The target is a DUF2188 domain-containing protein from Xanthomonadaceae, possibly a single domain of it: MPPISFTLRHNASTFDWVLVEDTGARASVHYLTRTAACADIACDAQVLSRGATVRIHGADGGYESEQRFAA

The starting binder is a nanobody (VHH), numbered sequentially along its chain: QVQLVESGGGLVQAGGSLRLSCTASGYPVSLLIMAWYRQAPGKERELVAAINVEGDTKYADSVKGRFTISRDNTKNTVSLQMDSLKPEDTAVYYCNARGYTGRGREKYEFWGQGTQVTVSS

Folding the sequences together gives this model.
């Protein structure tokens, strides 16, 4: 199975972090911190035996980094 | 259960300063999005300032440069320093706390009872 692809973005309206699965297969989820979002994704990657990648956009909306999580 | 208690409101002359405090019990303010809202008679409640878990702040345009939100994790308080006050700042000011349960699927939100700020001309 290919790794699950996510985008994590700061949302100015809700003043938090919003996680979106890039295919749109999952509803967006809110997190208080990017660390909390990444911890959940790392857990999901292992539980689903699929791995994941997360593209992270900072508070200005710009691309910041990509993180990869093993299955 | 989070309980929020505001203090520091009162009557002040235009150009003066006030400092509002909001003390939380039942949960650390460091793990919540904390905010101040205000509502003047006949107007909708509006966001004044907010501070998130990571320490970022945001302000309404009408208060930028005059108001400062800050958080003291040791005292479990969030404060709003209000300088250069104008009669237009007259309102009831409410402390607000917001968080998420589970894996971000449920929002929960708490409000204080409000504290009156009156700025005389």
């Amino acid at each position: 199975m290919p790794p699950i692809s996510f985008t994590l973005r700061h949302n100015a309206s809700t003043f938090d972090w919003v996680l979106v699965e890039d295919t749109g297969a999952r509803a967006s989820v809110h997190y208080l911190t990017r660390t909390a979002a990444c911890a959940d994704i790392a857990c999901d990657a292992q539980v689903l035996s699929r791995g994941a990648t997360v593209r992270i956009h900072g508070a200005d909306g710009g691309y910041e980094s990509e993180q990869r999580f093993a299955a | 259960q989070v309980q929020l208690v505001e203090s520091g409101g009162g009557l002040v002359q235009a150009g003066g300063s006030l400092r509002l405090s909001c003390t939380a019990s039942g949960y650390p303010v460091s793990l919540l999005i904390m905010a101040w809202y205000r509502q003047a008679p006949g107007k909708e409640r509006e966001l004044v300032a907010a501070i998130n878990v990571e320490g970022d702040t945001k302000y309404a345009d009408s208060v930028k440069g005059r108001f400062t939100i800050s958080r003291d994790n040791t005292k479990n308080t969030v404060s709003l320093q209000m300088d250069s006050l104008k009669p237009e700042d007259t309102a009831v000011y409410y402390c607000n706390a917001r968080g998420y349960t589970g894996r971000g699927r449920e929002k929960y939100e708490f409000w204080g009872q409000g504290t009156q700020v009156t700025v005389s001309s």

All structures and binding effects here come from computation, not from experiment.

What does Arg98Gln, in the binder's CDR3, do to the starting design?

Result: It is expected to hurt. Arg98 forms a salt bridge with target Asp16 and a hydrogen bond to the backbone of target Thr14. Glutamine is shorter and neutral, so it cannot supply that charge pairing. The mutant has no reliably modelled binding position.

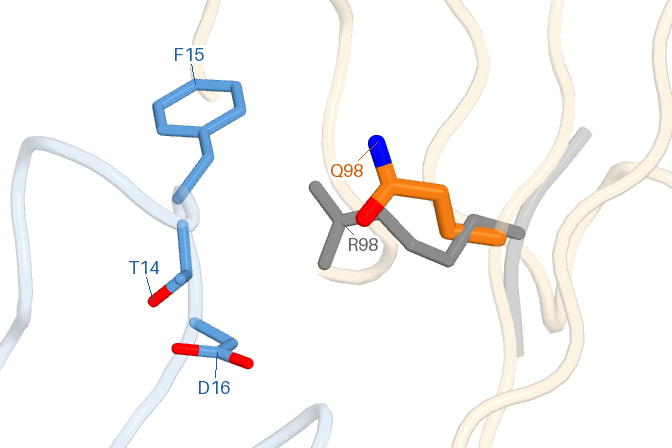
Arg98Gln near target Thr14, Phe15 and Asp16, with the old side chain gray, the new one orange and target residues blue. The close-ups each come from a single predicted structure, whose polar contacts are dashed; only those that persist from model to model count as bonds in the text.

How does the CDR3 mutant Tyr100Phe/Arg103Leu compare with the starting design?

Result: It scores below it. Binder Tyr100 hydrogen-bonds to target Asp16 and rests against Asp16, His30 and Leu32, while binder Arg103 forms salt bridges with target Asp40 and Asp44. The substitutions remove a hydroxyl and a charge, and either could matter. The complex cannot be modelled with confidence.

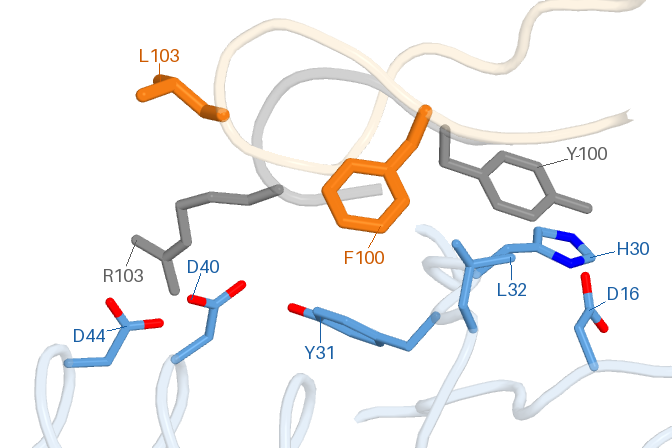
Tyr100Phe/Arg103Leu overlaid on the earlier pose, near target Asp16, His30, Leu32, Asp40 and Asp44.

What follows from Thr57Asn/Gly104Glu, in CDR2 and CDR3?

Result: A predicted loss. Binder Thr57 only grazes target Phe15, and binder Gly104 only grazes target Val29 and His30. Such light contacts do not explain the outcome, and the mutant's placement is uncertain. Replacing glycine may restrict the loop's shape.

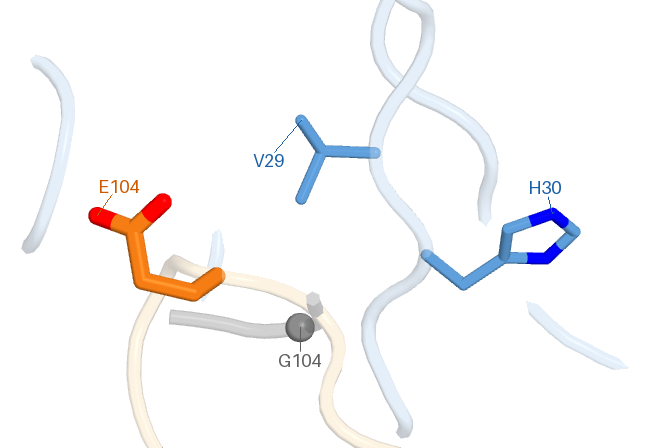
Gly104Glu overlaid on the earlier pose, beside target Val29 and His30.

How does Leu31Ile/Glu54Gly, in CDR1 and CDR2, fare?

Result: Predicted affinity decreases. Binder Leu31 hardly meets target Leu32, but binder Glu54 lies against target Trp17 and Thr33 and hydrogen-bonds to Trp17 and the Arg34 backbone. Losing that side chain is the likelier cause, though it is not tested alone and no dependable pose emerges.

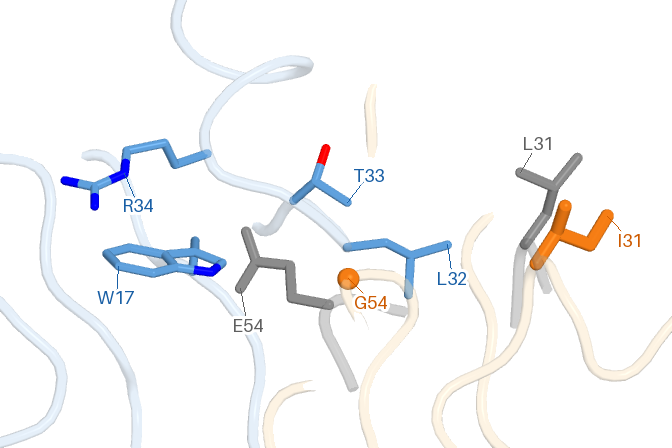
Leu31Ile/Glu54Gly with target Trp17, Leu32, Thr33 and Arg34.

What is the effect of Tyr100Glu, in CDR3?

Result: A large predicted gain, and this mutant becomes the best design so far. Binder Tyr100 reaches toward target Asp16 and His30. Glu100 instead settles against target Tyr31, Leu32 and Ala36, hydrogen-bonding to the backbone of Leu32 and Thr33 and to the Thr33 side chain. A carboxylate accepts hydrogen bonds well, which probably suits this loop just before the target's helix.

Other contacts shift too. Binder Glu54 moves from target Thr33 to Arg34, and binder Asp56 from target Phe15 to Ala59. Target Leu32 gains binder Arg98 as a neighbor and loses binder Val53.

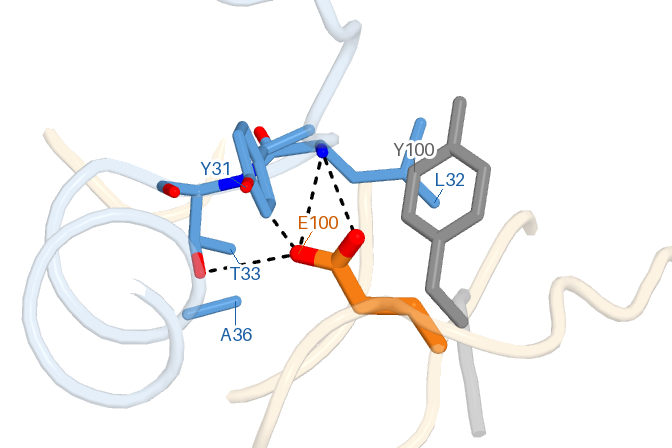
Tyr100Glu with target Tyr31, Leu32, Thr33 and Ala36, the old binder overlaid on the new pose.

With Glu100 in place, what does the CDR2 pair Asn52Val/Asp56Arg do?

Result: It scores far below the best design so far. Binder Asn52 sits against target Phe15, and binder Asp56 against target Ala59. Valine brings a branched, nonpolar shape, and arginine adds length and reverses the charge. With no trustworthy model of the complex, their effects cannot be separated.

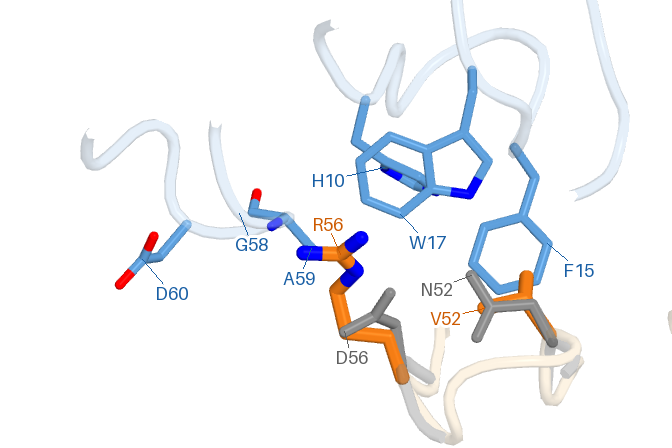
Asn52Val/Asp56Arg overlaid on the earlier pose, near target His10, Phe15, Trp17 and Ala59.

How does Asn52Phe/Asp56Ile fare at the same positions?

Result: Predicted affinity decreases sharply, and the binding position is again unresolved. Both new residues are hydrophobic, so making the binder oilier next to target Phe15 and Ala59 is not enough. A ring at 52 or a branch at 56 may fit poorly.

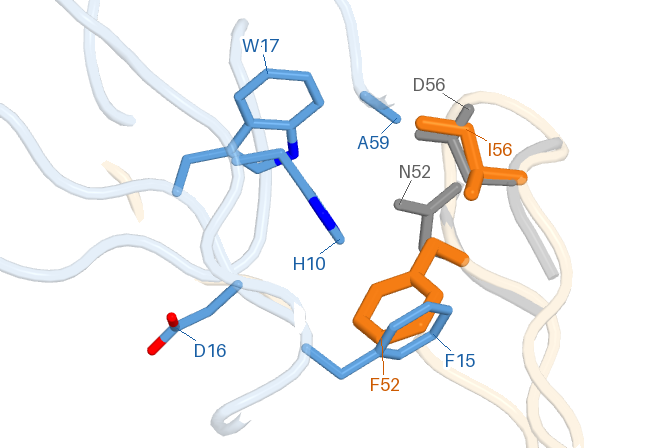
Asn52Phe/Asp56Ile overlaid on the earlier pose, near target His10, Phe15, Trp17 and Ala59.

What about Asp56Lys alone?

Result: It is expected to hurt greatly. A long, positive side chain replaces the short acid that touches target Ala59, and no convincing pose is found. Together with the arginine mutant, this suggests that positive charge is unwelcome at binder position 56.

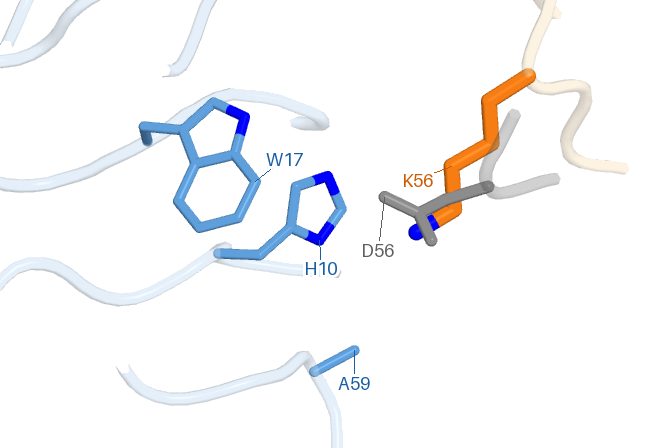
Asp56Lys with target His10, Trp17 and Ala59.

What comes of Gly99Glu, in CDR3?

Result: A large predicted loss, with no reliable placement. Binder Gly99 merely brushes target Leu32, so contacts explain little. It lies between binder Arg98 and Glu100, where a side chain might crowd the interface or alter the backbone that positions them.

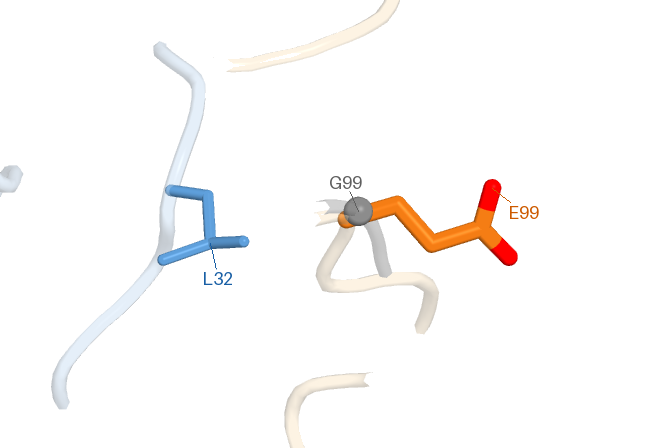
Gly99Glu overlaid on the earlier pose, beside target Leu32.

How does the CDR3 pair Gly102Gln/Arg103Tyr compare with the best design so far?

Result: It scores above it, and both substitutions are carried forward. Binder Arg103 touches target Asp40 and Cys43 and forms salt bridges with Asp40 and Asp44. Tyr103 gives up the salt bridges and lies along Ala39, Asp40 and Cys43, where a flat ring plausibly covers the helix well. Binder Gln102, like the glycine, only skims target Ala36 and Ala39. The contacts point to the tyrosine, but neither substitution is tested alone.

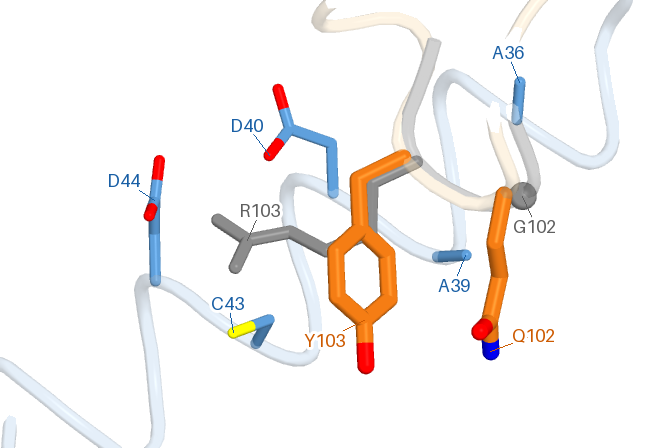
Gly102Gln/Arg103Tyr with target Ala36, Ala39, Asp40, Cys43 and Asp44.

What does Lys107Tyr, further along CDR3, do?

Result: Predicted affinity decreases steeply. Binder Lys107 hydrogen-bonds to the backbone of target His30 and leans on Leu32. A rigid ring may be unable to reproduce the reach of lysine's flexible chain and amine, though the mutant's pose is too uncertain to tell.

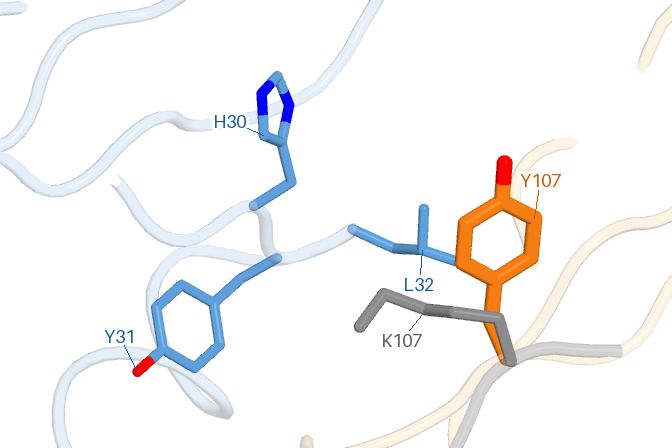
Lys107Tyr overlaid on the earlier pose, near target His30, Tyr31 and Leu32.

What is the effect of Ala50Ser, in CDR2?

Result: It is expected to hurt badly, and the complex is not confidently modelled. The methyl group of binder Ala50 rests on target Phe15. Serine adds only a hydroxyl, but burying a polar group against that ring without a hydrogen-bond partner is probably costly.

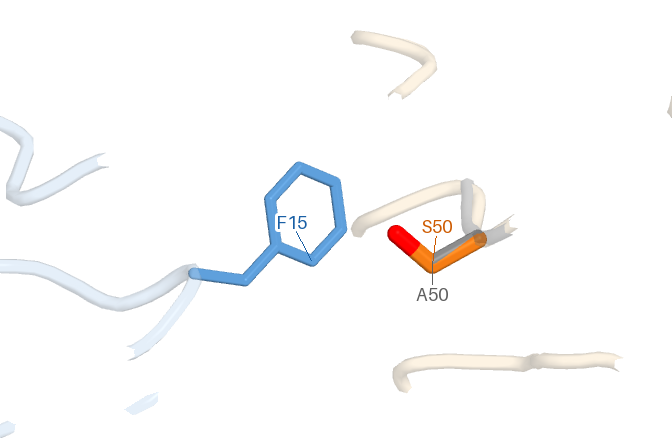
Ala50Ser overlaid on the earlier pose, beside target Phe15.

How does Glu100Ser/Arg105Phe, in CDR3, fare?

Result: It scores far below the best design so far. Binder Glu100 hydrogen-bonds to target Leu32 and Thr33, while binder Arg105 forms salt bridges with target Asp40 and Asp44. Serine is probably too short for the first role, and phenylalanine lacks the charge for the second. No firm pose emerges, and either could be responsible.

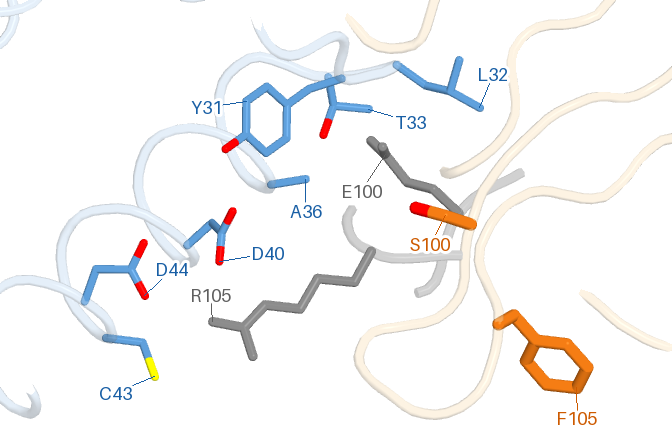
Glu100Ser/Arg105Phe overlaid on the earlier pose, near target Leu32, Thr33, Asp40 and Asp44.

What follows from Ile33Val/Val53Thr/Asp56Met, across CDR1 and CDR2?

Result: A predicted gain, and all three substitutions join the best design so far. Binder Val33 keeps the contacts with target Phe15 and Leu32, and binder Thr53 stays against target Thr33. Met56 extends beyond target Ala59 to His10 and Trp17, where a flexible, uncharged chain may mold to the rings, although its contribution is not isolated.

Meanwhile, binder Glu54 leaves target Trp17 and the Arg34 backbone for a salt bridge with Arg34. Binder Arg98 gains a hydrogen bond to the backbone of target Phe15.

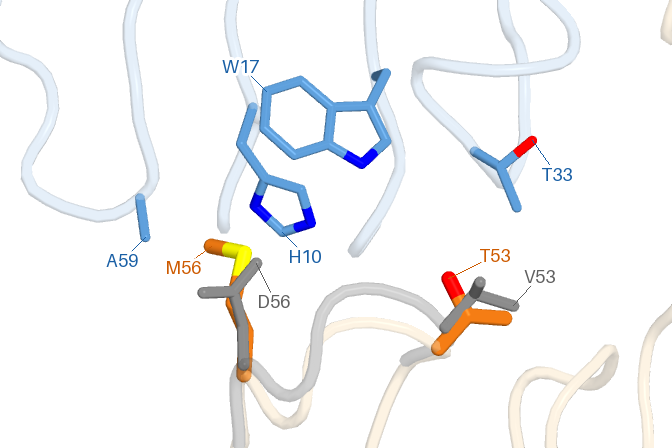
Val53Thr/Asp56Met with target His10, Trp17, Thr33 and Ala59.

What does Glu54Asp/Lys107His, in CDR2 and CDR3, do to that design?

Result: Predicted affinity decreases. Binder Asp54 keeps the salt bridge with target Arg34 but no longer packs against it. Binder His107 touches target Leu32 in place of lysine's hydrogen bond to the His30 backbone, and binder Glu100 loses contact with target Tyr31. Both replacements are shorter, so reach may matter at either site.

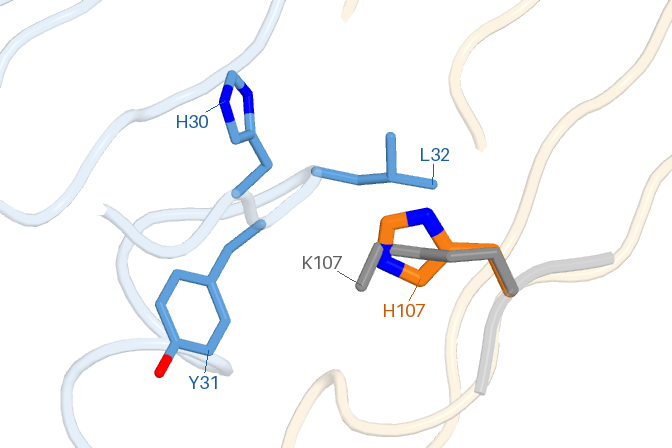
Lys107His with target His30, Tyr31 and Leu32.

What comes of Gly104Asp, in CDR3?

Result: A large predicted loss. Binder Gly104 lightly touches target His30, Tyr31 and Ala36, whereas Asp104 makes no lasting contact. Binder Arg98 and Glu100 lose hydrogen bonds to target Phe15 and Thr33, respectively, and binder Tyr103 slips off target Asp40. New contacts, including a hydrogen bond from binder Asn52 to target His10, apparently do not compensate. Glycine may allow a loop shape that its neighbors need.

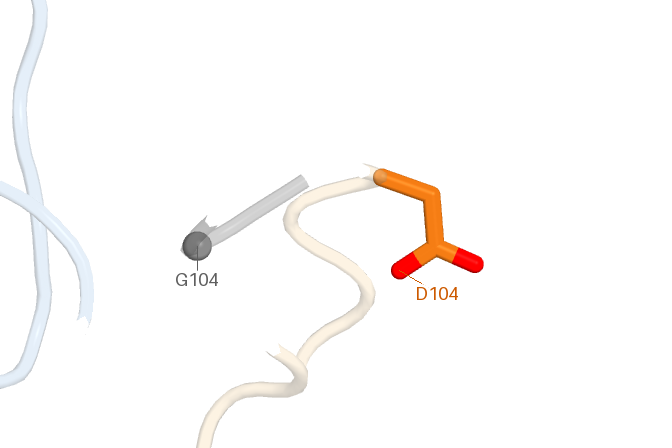
Gly104Asp with the old binder overlaid on the new pose and no target residue close enough to draw.

How does Val33Ile/Glu100Tyr/Tyr103Arg, which restores starting residues in CDR1 and CDR3, fare?

Result: It scores far below the best design so far. Binder Ile33 touches the same residues as valine. Binder Tyr100 and Arg98 return to target Asp16, and binder Arg103 regains its salt bridges with target Asp40 and Asp44. However, the hydrogen bonds of Glu100 are gone, and binder Met56 leaves target Trp17. Given the earlier effect of Tyr100Glu alone, position 100 probably accounts for much of the loss.

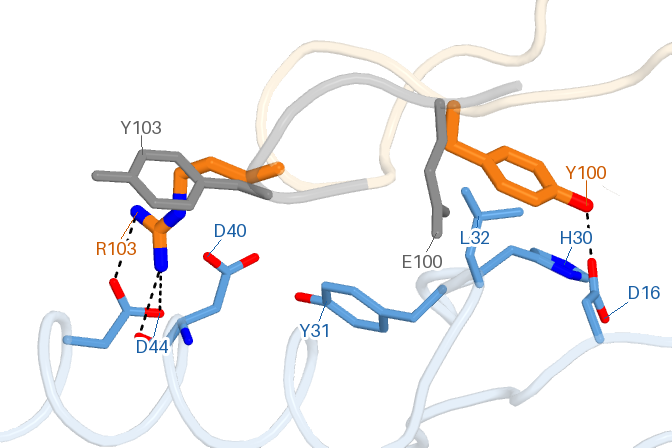
Glu100Tyr/Tyr103Arg near target Asp16, His30, Leu32, Asp40 and Asp44, the old binder overlaid on the new pose.

What is the effect of Ile51Ala/Glu54Pro, in CDR2?

Result: It is expected to hurt considerably. Binder position 51 only grazes target Phe15 with either residue. Binder Pro54 loses the salt bridge with target Arg34 and finds no stable replacement, while binder Met56 comes off target Trp17. Binder Arg105 gains packing against target Asp40. Proline may distort the loop, and alanine may weaken its internal support.

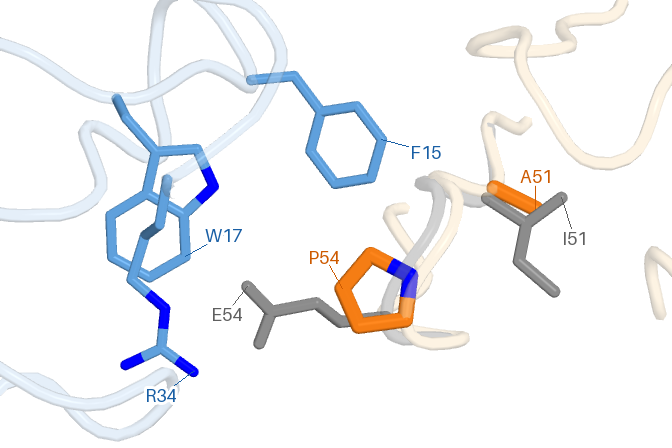
Ile51Ala/Glu54Pro with target Phe15, Trp17 and Arg34.

What does Asn52Ala/Glu54Arg/Arg98Lys, in CDR2 and CDR3, do?

Result: Predicted affinity decreases markedly, and no pose is reliable. Alanine shortens binder Asn52, which touches target Phe15, and Arg54 puts a like charge where glutamate pairs with target Arg34. Lysine keeps the charge of binder Arg98 but may miss its contacts with the target's Phe15 backbone and Leu32. Repulsion is plausible, but the causes are not separable.

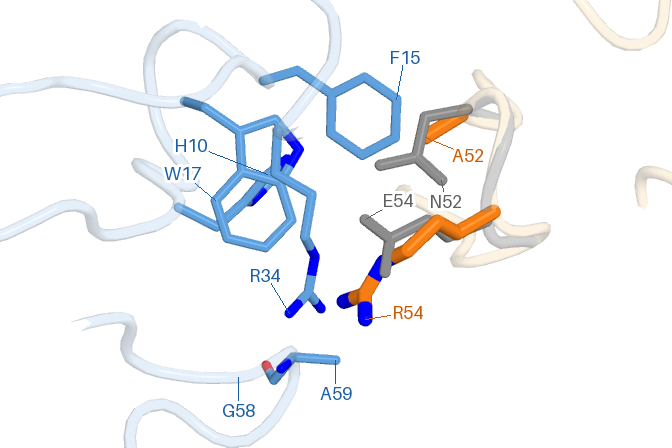
Asn52Ala/Glu54Arg overlaid on the earlier pose, near target His10, Phe15, Trp17 and Arg34.

The best design overall carries Ile33Val/Val53Thr/Asp56Met/Tyr100Glu/Gly102Gln/Arg103Tyr, scores far above the start and has a confidently predicted interface: QVQLVESGGGLVQAGGSLRLSCTASGYPVSLLVMAWYRQAPGKERELVAAINTEGMTKYADSVKGRFTISRDNTKNTVSLQMDSLKPEDTAVYYCNARGETQYGREKYEFWGQGTQVTVSS

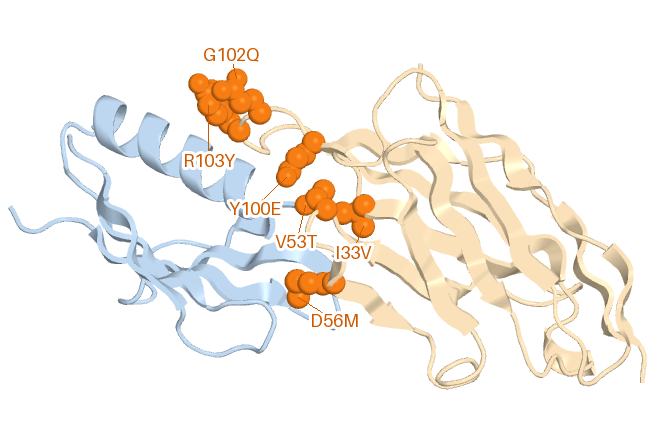
The whole final complex, with the target pale blue, the binder pale orange and side chains that differ from the start as orange spheres.

The predictions most clearly favor glutamate at binder position 100, hydrogen-bonding to target Leu32 and Thr33. Around target Phe15 they favor the compact binder residues Val33, Ala50 and Asn52. Binder Arg98 and Lys107 supply long hydrogen-bond donors to the backbone of target Phe15 and His30, and binder Lys58 does the same for Ala12 and Ser13.

With less certainty, since these were changed only in combination, they favor glutamate at binder position 54 facing target Arg34, methionine at 56 against target His10 and Trp17, and tyrosine at 103 along the helix, with arginine at 105 pairing with target Asp40 and Asp44.

They disfavor a hydroxyl at binder position 50, positive charge at 56, glutamine at 98, a ring at 107, and acidic replacements for Gly99 or Gly104, even though those glycines make little contact.